Designing a small binder for Thermosphaera aggregans thioredoxin

This site on Thermosphaera aggregans thioredoxin poses a mixed chemical problem. An exposed strand edge offers backbone hydrogen bonds, while the neighbouring helix and loop set oily side chains among polar and charged ones. A binder must cover the oily patch without stranding the polar groups. Every structure and binding outcome here comes from computation rather than experiment.

Target sequence: MYELNSREEFERALTANELVIIEYYYPGSKESSILSETIKELEKHIDPNIFVCKVNALREDITGEKLSPTPLIRVYYKGAMIFEQKGVFENLDLNVQVLRRGIRSTLASKGVKIRV

Starting binder, 70 residues: QFVYPGYVFVTLTDDPAVNYLFRALSEIKPKNYKKLQEKFKELDKKGKSGEEIKEALKKVVEEIKKAEAQ

Each candidate alters the working design, initially this starting binder, and is compared with it. In the discussion, residues numbered 70 or higher are the target's, and all others are the binder's.

With F2L, F22Y and S49R, does the binder become less sticky toward the target?

Prediction: No, about equally sticky. In the first helix, Tyr22 keeps the contacts Phe22 makes with target Gln85, Phe89 and Val98, and adds a hydrogen bond to Gln85. Loop residues Leu2 and Arg49 only graze the target. The changes are not kept.

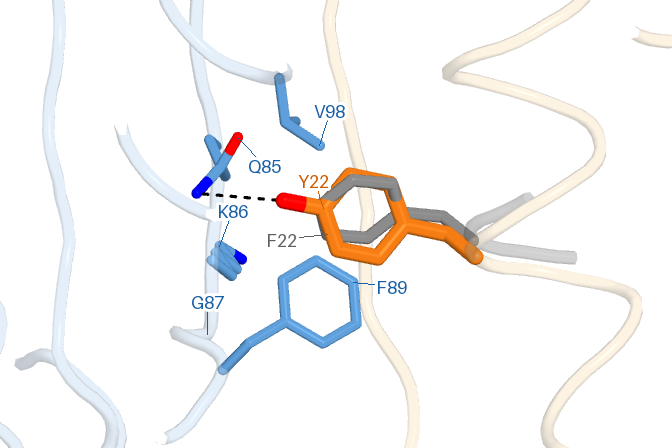
F22Y near target Gln85, Phe89 and Val98, with the old side chain gray, the new one orange and target residues blue. The close-ups each come from a single predicted structure, whose polar contacts are dashed; the text follows the consensus of the predictions, so the two can differ.

How do V3A, F22N and I53T change affinity for the target?

Prediction: They probably lower it greatly, and no reliable complex emerges. Loop residue Val3 and third-helix Ile53 make little or no contact, so the likeliest cause is replacing Phe22's ring with a small polar amide beside an oily patch. The changes are dropped.

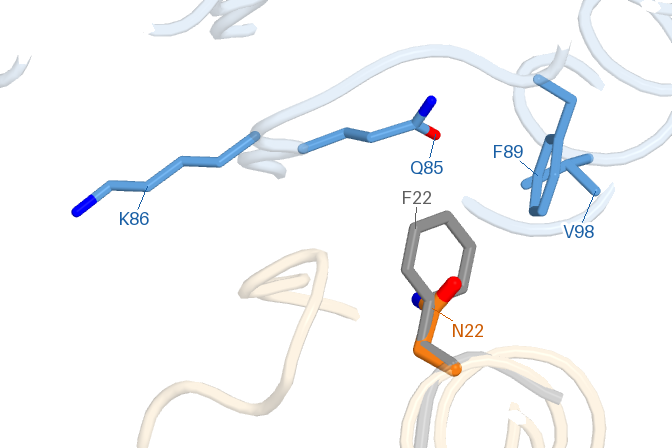
F22N near target Gln85, Phe89 and Val98.

True or false: V18L, L25R and K45M would boost affinity.

Prediction: False; affinity goes down. In the first helix, Leu18 still meets target Val98 and Arg101, but charged Arg25 gives up Leu25's hydrophobic contact with Phe89. Position 45, in the second helix, still just brushes Gln97. Binder Val10 also loses its backbone bond to Lys86. None is kept.

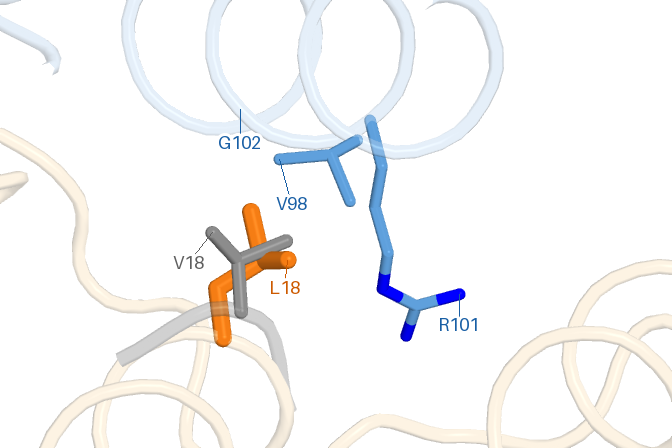
V18L near target Val98, Arg101 and Gly102.

What consequence do F9W, L12T and V18Y have for binding?

Prediction: Binding becomes weaker. Loop residue Trp9 loses Phe9's contact with target Gly87. On the binder's strand, Thr12 still bonds to Glu84's backbone but lacks Leu12's packing against Phe83 and Glu84. Tyr18 reaches Phe83 and Gln85 while leaving Arg101, and hydrogen bonds elsewhere to Asn91, Ser105 and Ser109 disappear. The working design stays.

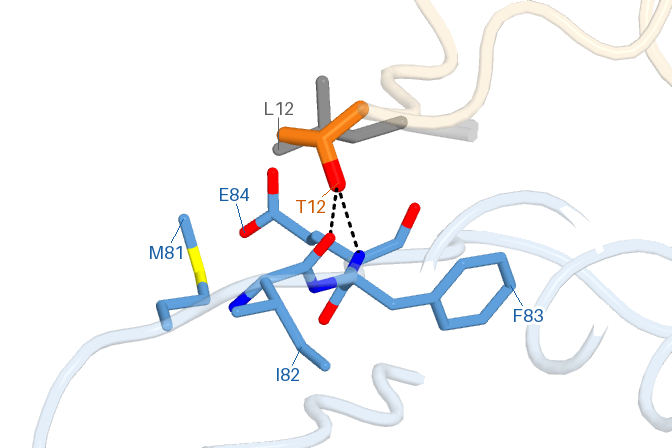
L12T near target Phe83 and Glu84.

Is the Q1N, F9I and D44Y variant a stronger or weaker binder than the working design?

Prediction: Much weaker, with no dependable placement. Gln1 has no steady contact, but Phe9 rests against target Gly87, and second-helix Asp44 bonds to Gln97 and forms a salt bridge with Arg101. Bulky tyrosine may fit that polar spot poorly, though losing Phe9 could also matter. All are discarded.

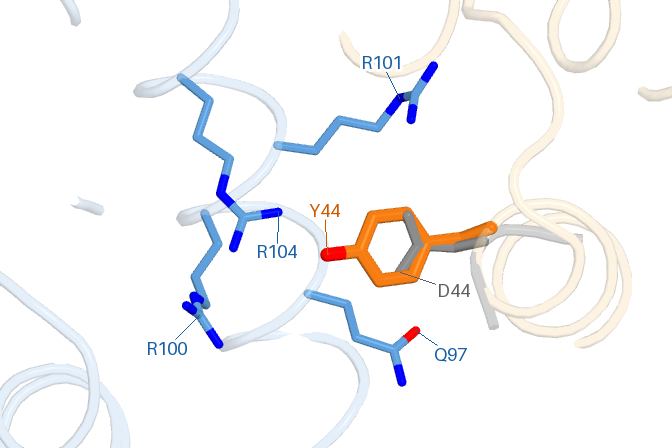
D44Y near target Gln97 and Arg101.

With D14E, D15N and G50Q, does the binder become less sticky?

Prediction: Yes, far less, and its position is uncertain. In the loop after the strand, Asp14 hydrogen-bonds to target Ser109 and Asp15 pairs with Arg101. Lengthening one and neutralizing the other may disrupt this polar fit. Third-helix Gly50 only skims Arg101. Nothing carries forward.

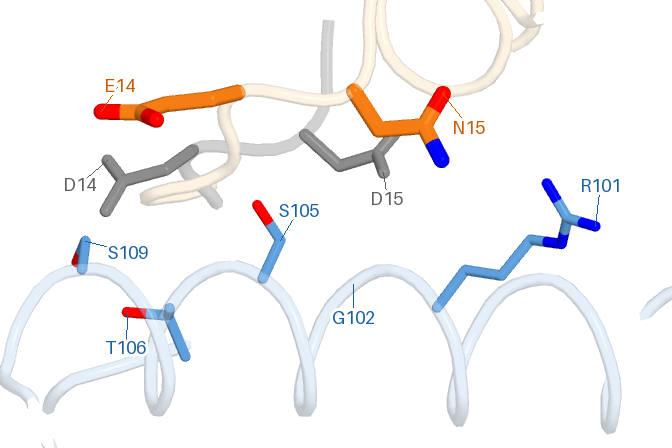
D15N and D14E near target Arg101, Ser105 and Ser109.

How do F2Y, V18A and F40L change affinity?

Prediction: They probably lower it sharply, leaving no trustworthy complex. Phe2 has no steady contact. Val18 and second-helix Phe40 both cover target Val98 and Arg101, with Phe40 also reaching Leu94, so shrinking both plausibly leaves a hollow. The changes are dropped.

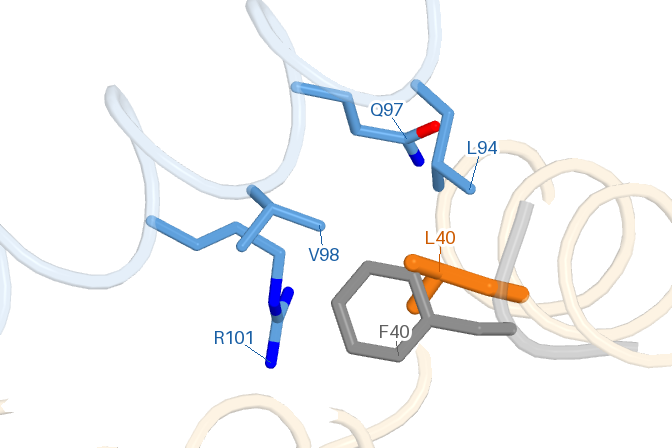
F40L near target Leu94, Val98 and Arg101.

True or false: F2Q, D14E and I53F would boost affinity.

Prediction: False; affinity falls steeply, and the model cannot place the binder reliably. Glutamate's extra length may spoil Asp14's bond to target Ser109, or a ring at the nearly contact-free position 53 may disturb the binder's fold. These effects cannot be separated, and the candidate is set aside.

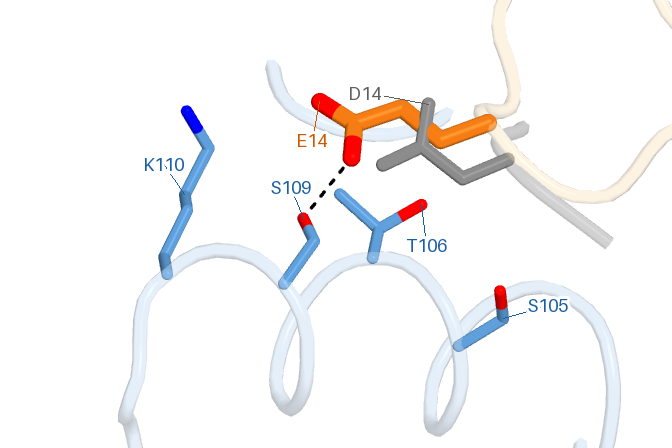
D14E near target Ser105, Thr106 and Ser109.

What consequence does A17Q have for binding?

Prediction: Binding becomes much weaker, with no credible docking arrangement. First-helix Ala17 only grazes target Arg101, so its contacts do not explain this. There may be too little room for glutamine. Alanine stays.

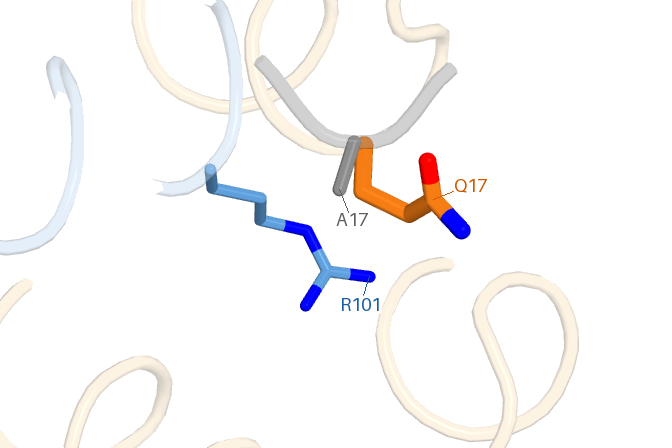
A17Q near target Arg101.

Is the D15N, L21F and I53W variant stronger or weaker than the working design?

Prediction: Much weaker, and its placement is unresolved. Neutral asparagine cannot reproduce Asp15's salt bridge with target Arg101. Larger rings replacing Leu21, which meets Phe89 from the first helix, and Ile53 might also cause crowding. None is retained.

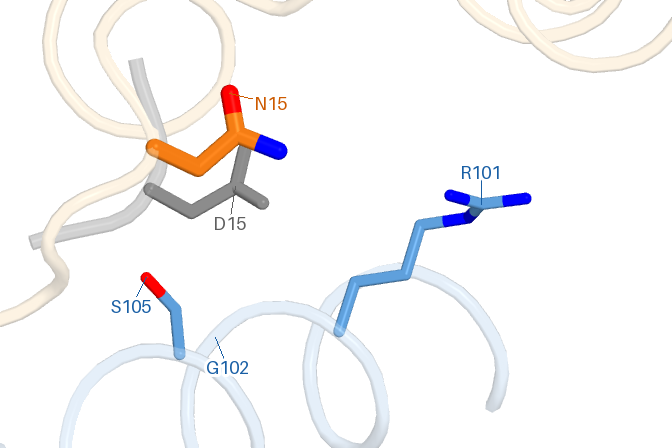
D15N near target Arg101, Gly102 and Ser105.

With P5L, D15S and D44I, does the binder become less sticky?

Prediction: Yes, far less, with no convincing complex. Loop residue Pro5 has no steady contact, but the other changes remove both acids that pair with target Arg101, plausibly leaving its charge uncompensated. The working design stands.

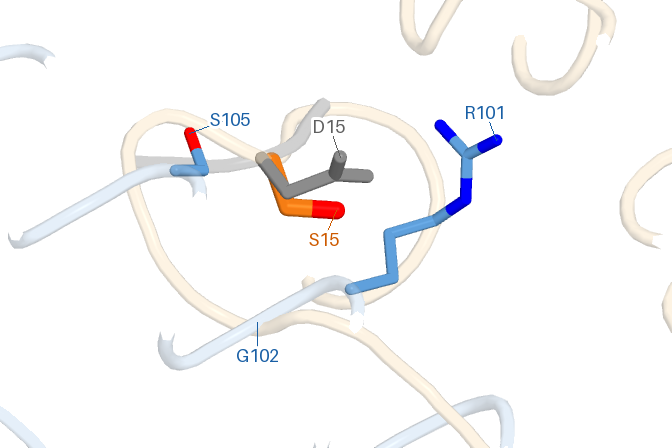
D15S near target Arg101 and Ser105, with the variant laid onto the earlier design's pose.

How do F9M, D15Y and F40V change affinity?

Prediction: They probably lower it greatly, and the bound arrangement is in doubt. The binder gives up the ring against target Gly87, an acid beside Arg101 and the ring over Leu94 and Val98. Any of these losses could contribute, and all the changes are dropped.

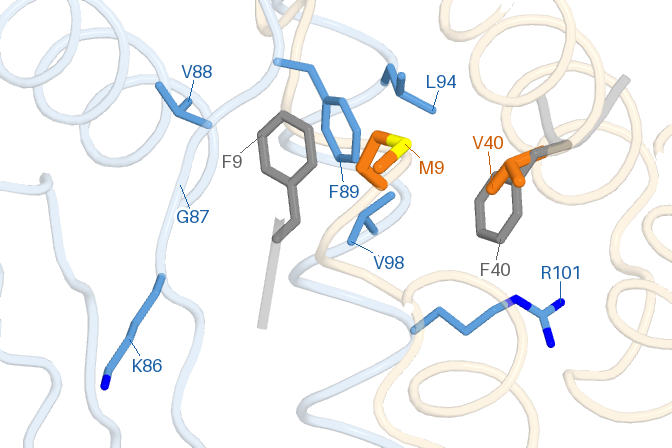
F9M and F40V near target Gly87, Leu94, Val98 and Arg101, with the variant laid onto the earlier design's pose.

True or false: K41M would boost affinity.

Prediction: True, affinity goes up. In the second helix, Met41 loses Lys41's hydrogen bond to target Asn91 but keeps contact with Asn91, Leu94 and Gln97 and adds Asp93. A flexible, uncharged chain probably suits the surface around Leu94 better. The gain comes even though binder Phe9 and Val10 lose their contacts with Gly87 and Lys86. K41M joins the working design.

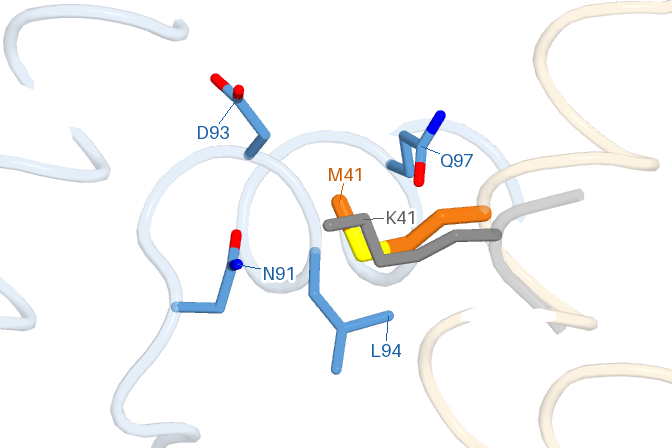
K41M near target Asn91, Asp93, Leu94 and Gln97.

What consequence do F2R, V3L and M41H have for binding?

Prediction: Binding becomes weaker. Arg2 loses Phe2's slight touch on the target loop around Phe89, and position 3 remains out of steady contact. His41 hydrogen-bonds to Gln97 but leaves Asn91, and its rigid, polar ring may fit less well than methionine. Although Phe9 and Val10 regain contacts, the candidate is not kept.

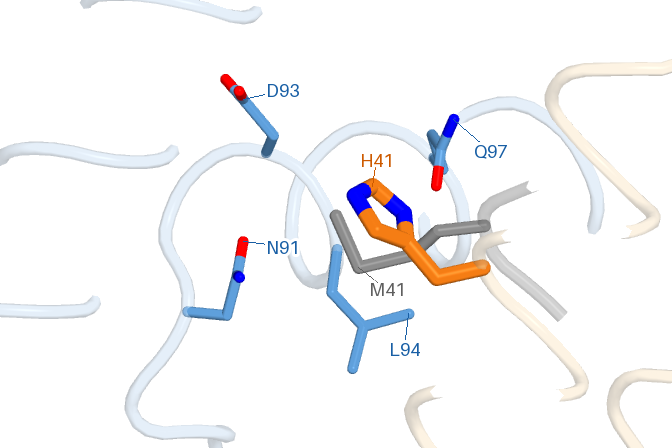
M41H near target Asn91, Asp93, Leu94 and Gln97.

Is the F2R, Y4T and V10S variant stronger or weaker than the working design?

Prediction: Stronger. Arg2 and Thr4 make no steady contact, giving up loop residue Tyr4's hold on target Thr70 and Lys86. However, strand residue Ser10 restores the backbone bond to Lys86, and Phe9 settles against Gly87, Val88 and Phe89. The segment may sit better overall, though no single change can be credited. All carry forward.

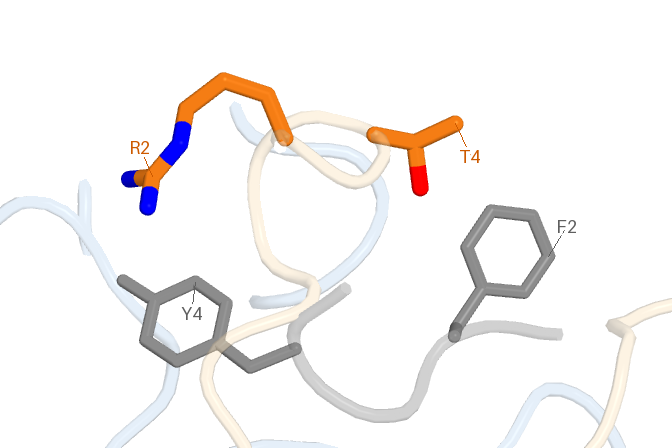
F2R and Y4T, with the old binder laid onto the new pose and no target residue close enough to draw.

With T11V, L12I and S49T, does the binder become less sticky?

Prediction: No, it becomes stickier. On the strand, Val11 lies against target Phe83 and Gln85, which Thr11 only brushes, and Ile12 preserves the backbone pairing with Glu84. Thr49 remains peripheral, while Asp14 and Asp15 gain contact with Ser105. Hydrophobic, beta-branched side chains favor strands, which may explain the joint gain. All are adopted.

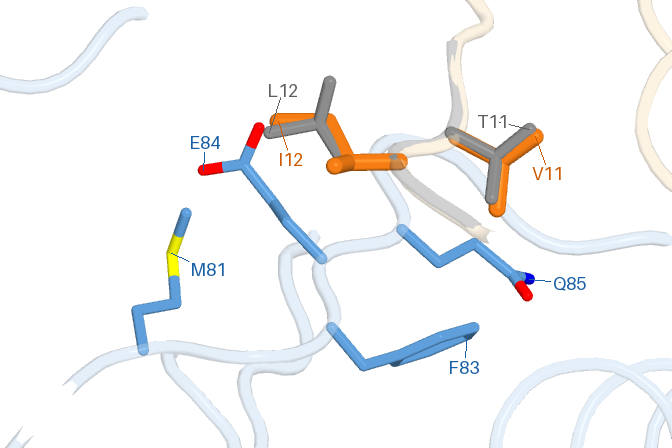
L12I and T11V near target Phe83, Glu84 and Gln85.

How do R2F, D44N and K48Y change affinity?

Prediction: They probably leave it about unchanged. Asn44 trades the salt bridge with target Arg101 for a hydrogen bond and still bonds to Gln97. Loop residue Tyr48 keeps Lys48's backbone bond to Arg101, and Phe2 just grazes Glu90. A new salt bridge from binder Lys45 to Asp93 may offset losses. The working design stays.

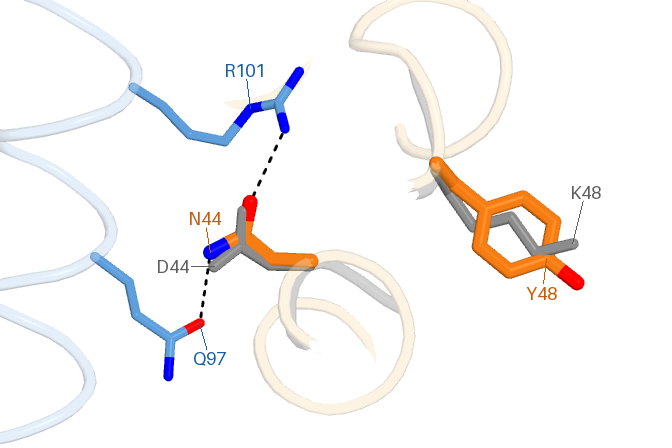
D44N and K48Y near target Gln97 and Arg101.

The best design carries F2R, Y4T, V10S, T11V, L12I, K41M and S49T. It is predicted to bind far better than the start, with a confidently modelled interface.

Final sequence: QRVTPGYVFSVITDDPAVNYLFRALSEIKPKNYKKLQEKFMELDKKGKTGEEIKEALKKVVEEIKKAEAQ

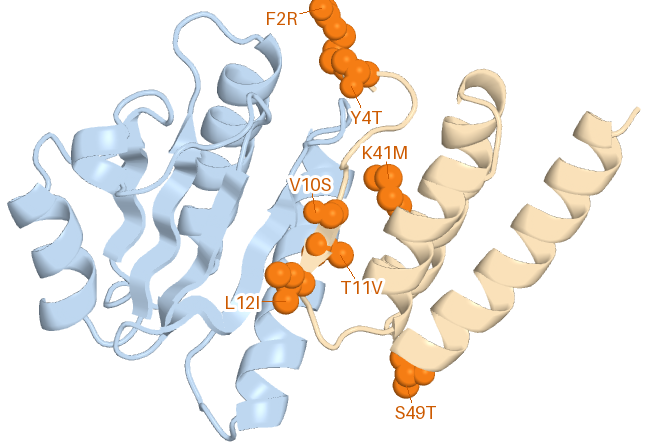
The final complex, with the target pale blue, the binder pale orange and side chains that differ from the start as orange spheres.

For this target, the predictions favor a binder strand that pairs with the backbone of Glu84 and Lys86, with branched hydrophobic residues at 11 and 12 and Phe9 against the adjoining loop. They favor covering target Phe89, Leu94 and Val98 with aromatic rings at 22 and 40, aliphatic chains at 18 and 25, and methionine at 41.

On the polar side, the predictions favor Asp14 near target Ser109, Asp15 against Arg101, and a short polar residue at 44, where asparagine appears tolerated. They argue against glutamine at 17 and, less certainly because those changes come in groups, against shrinking the hydrophobic cover, placing charge at 25 or removing the acid at 15.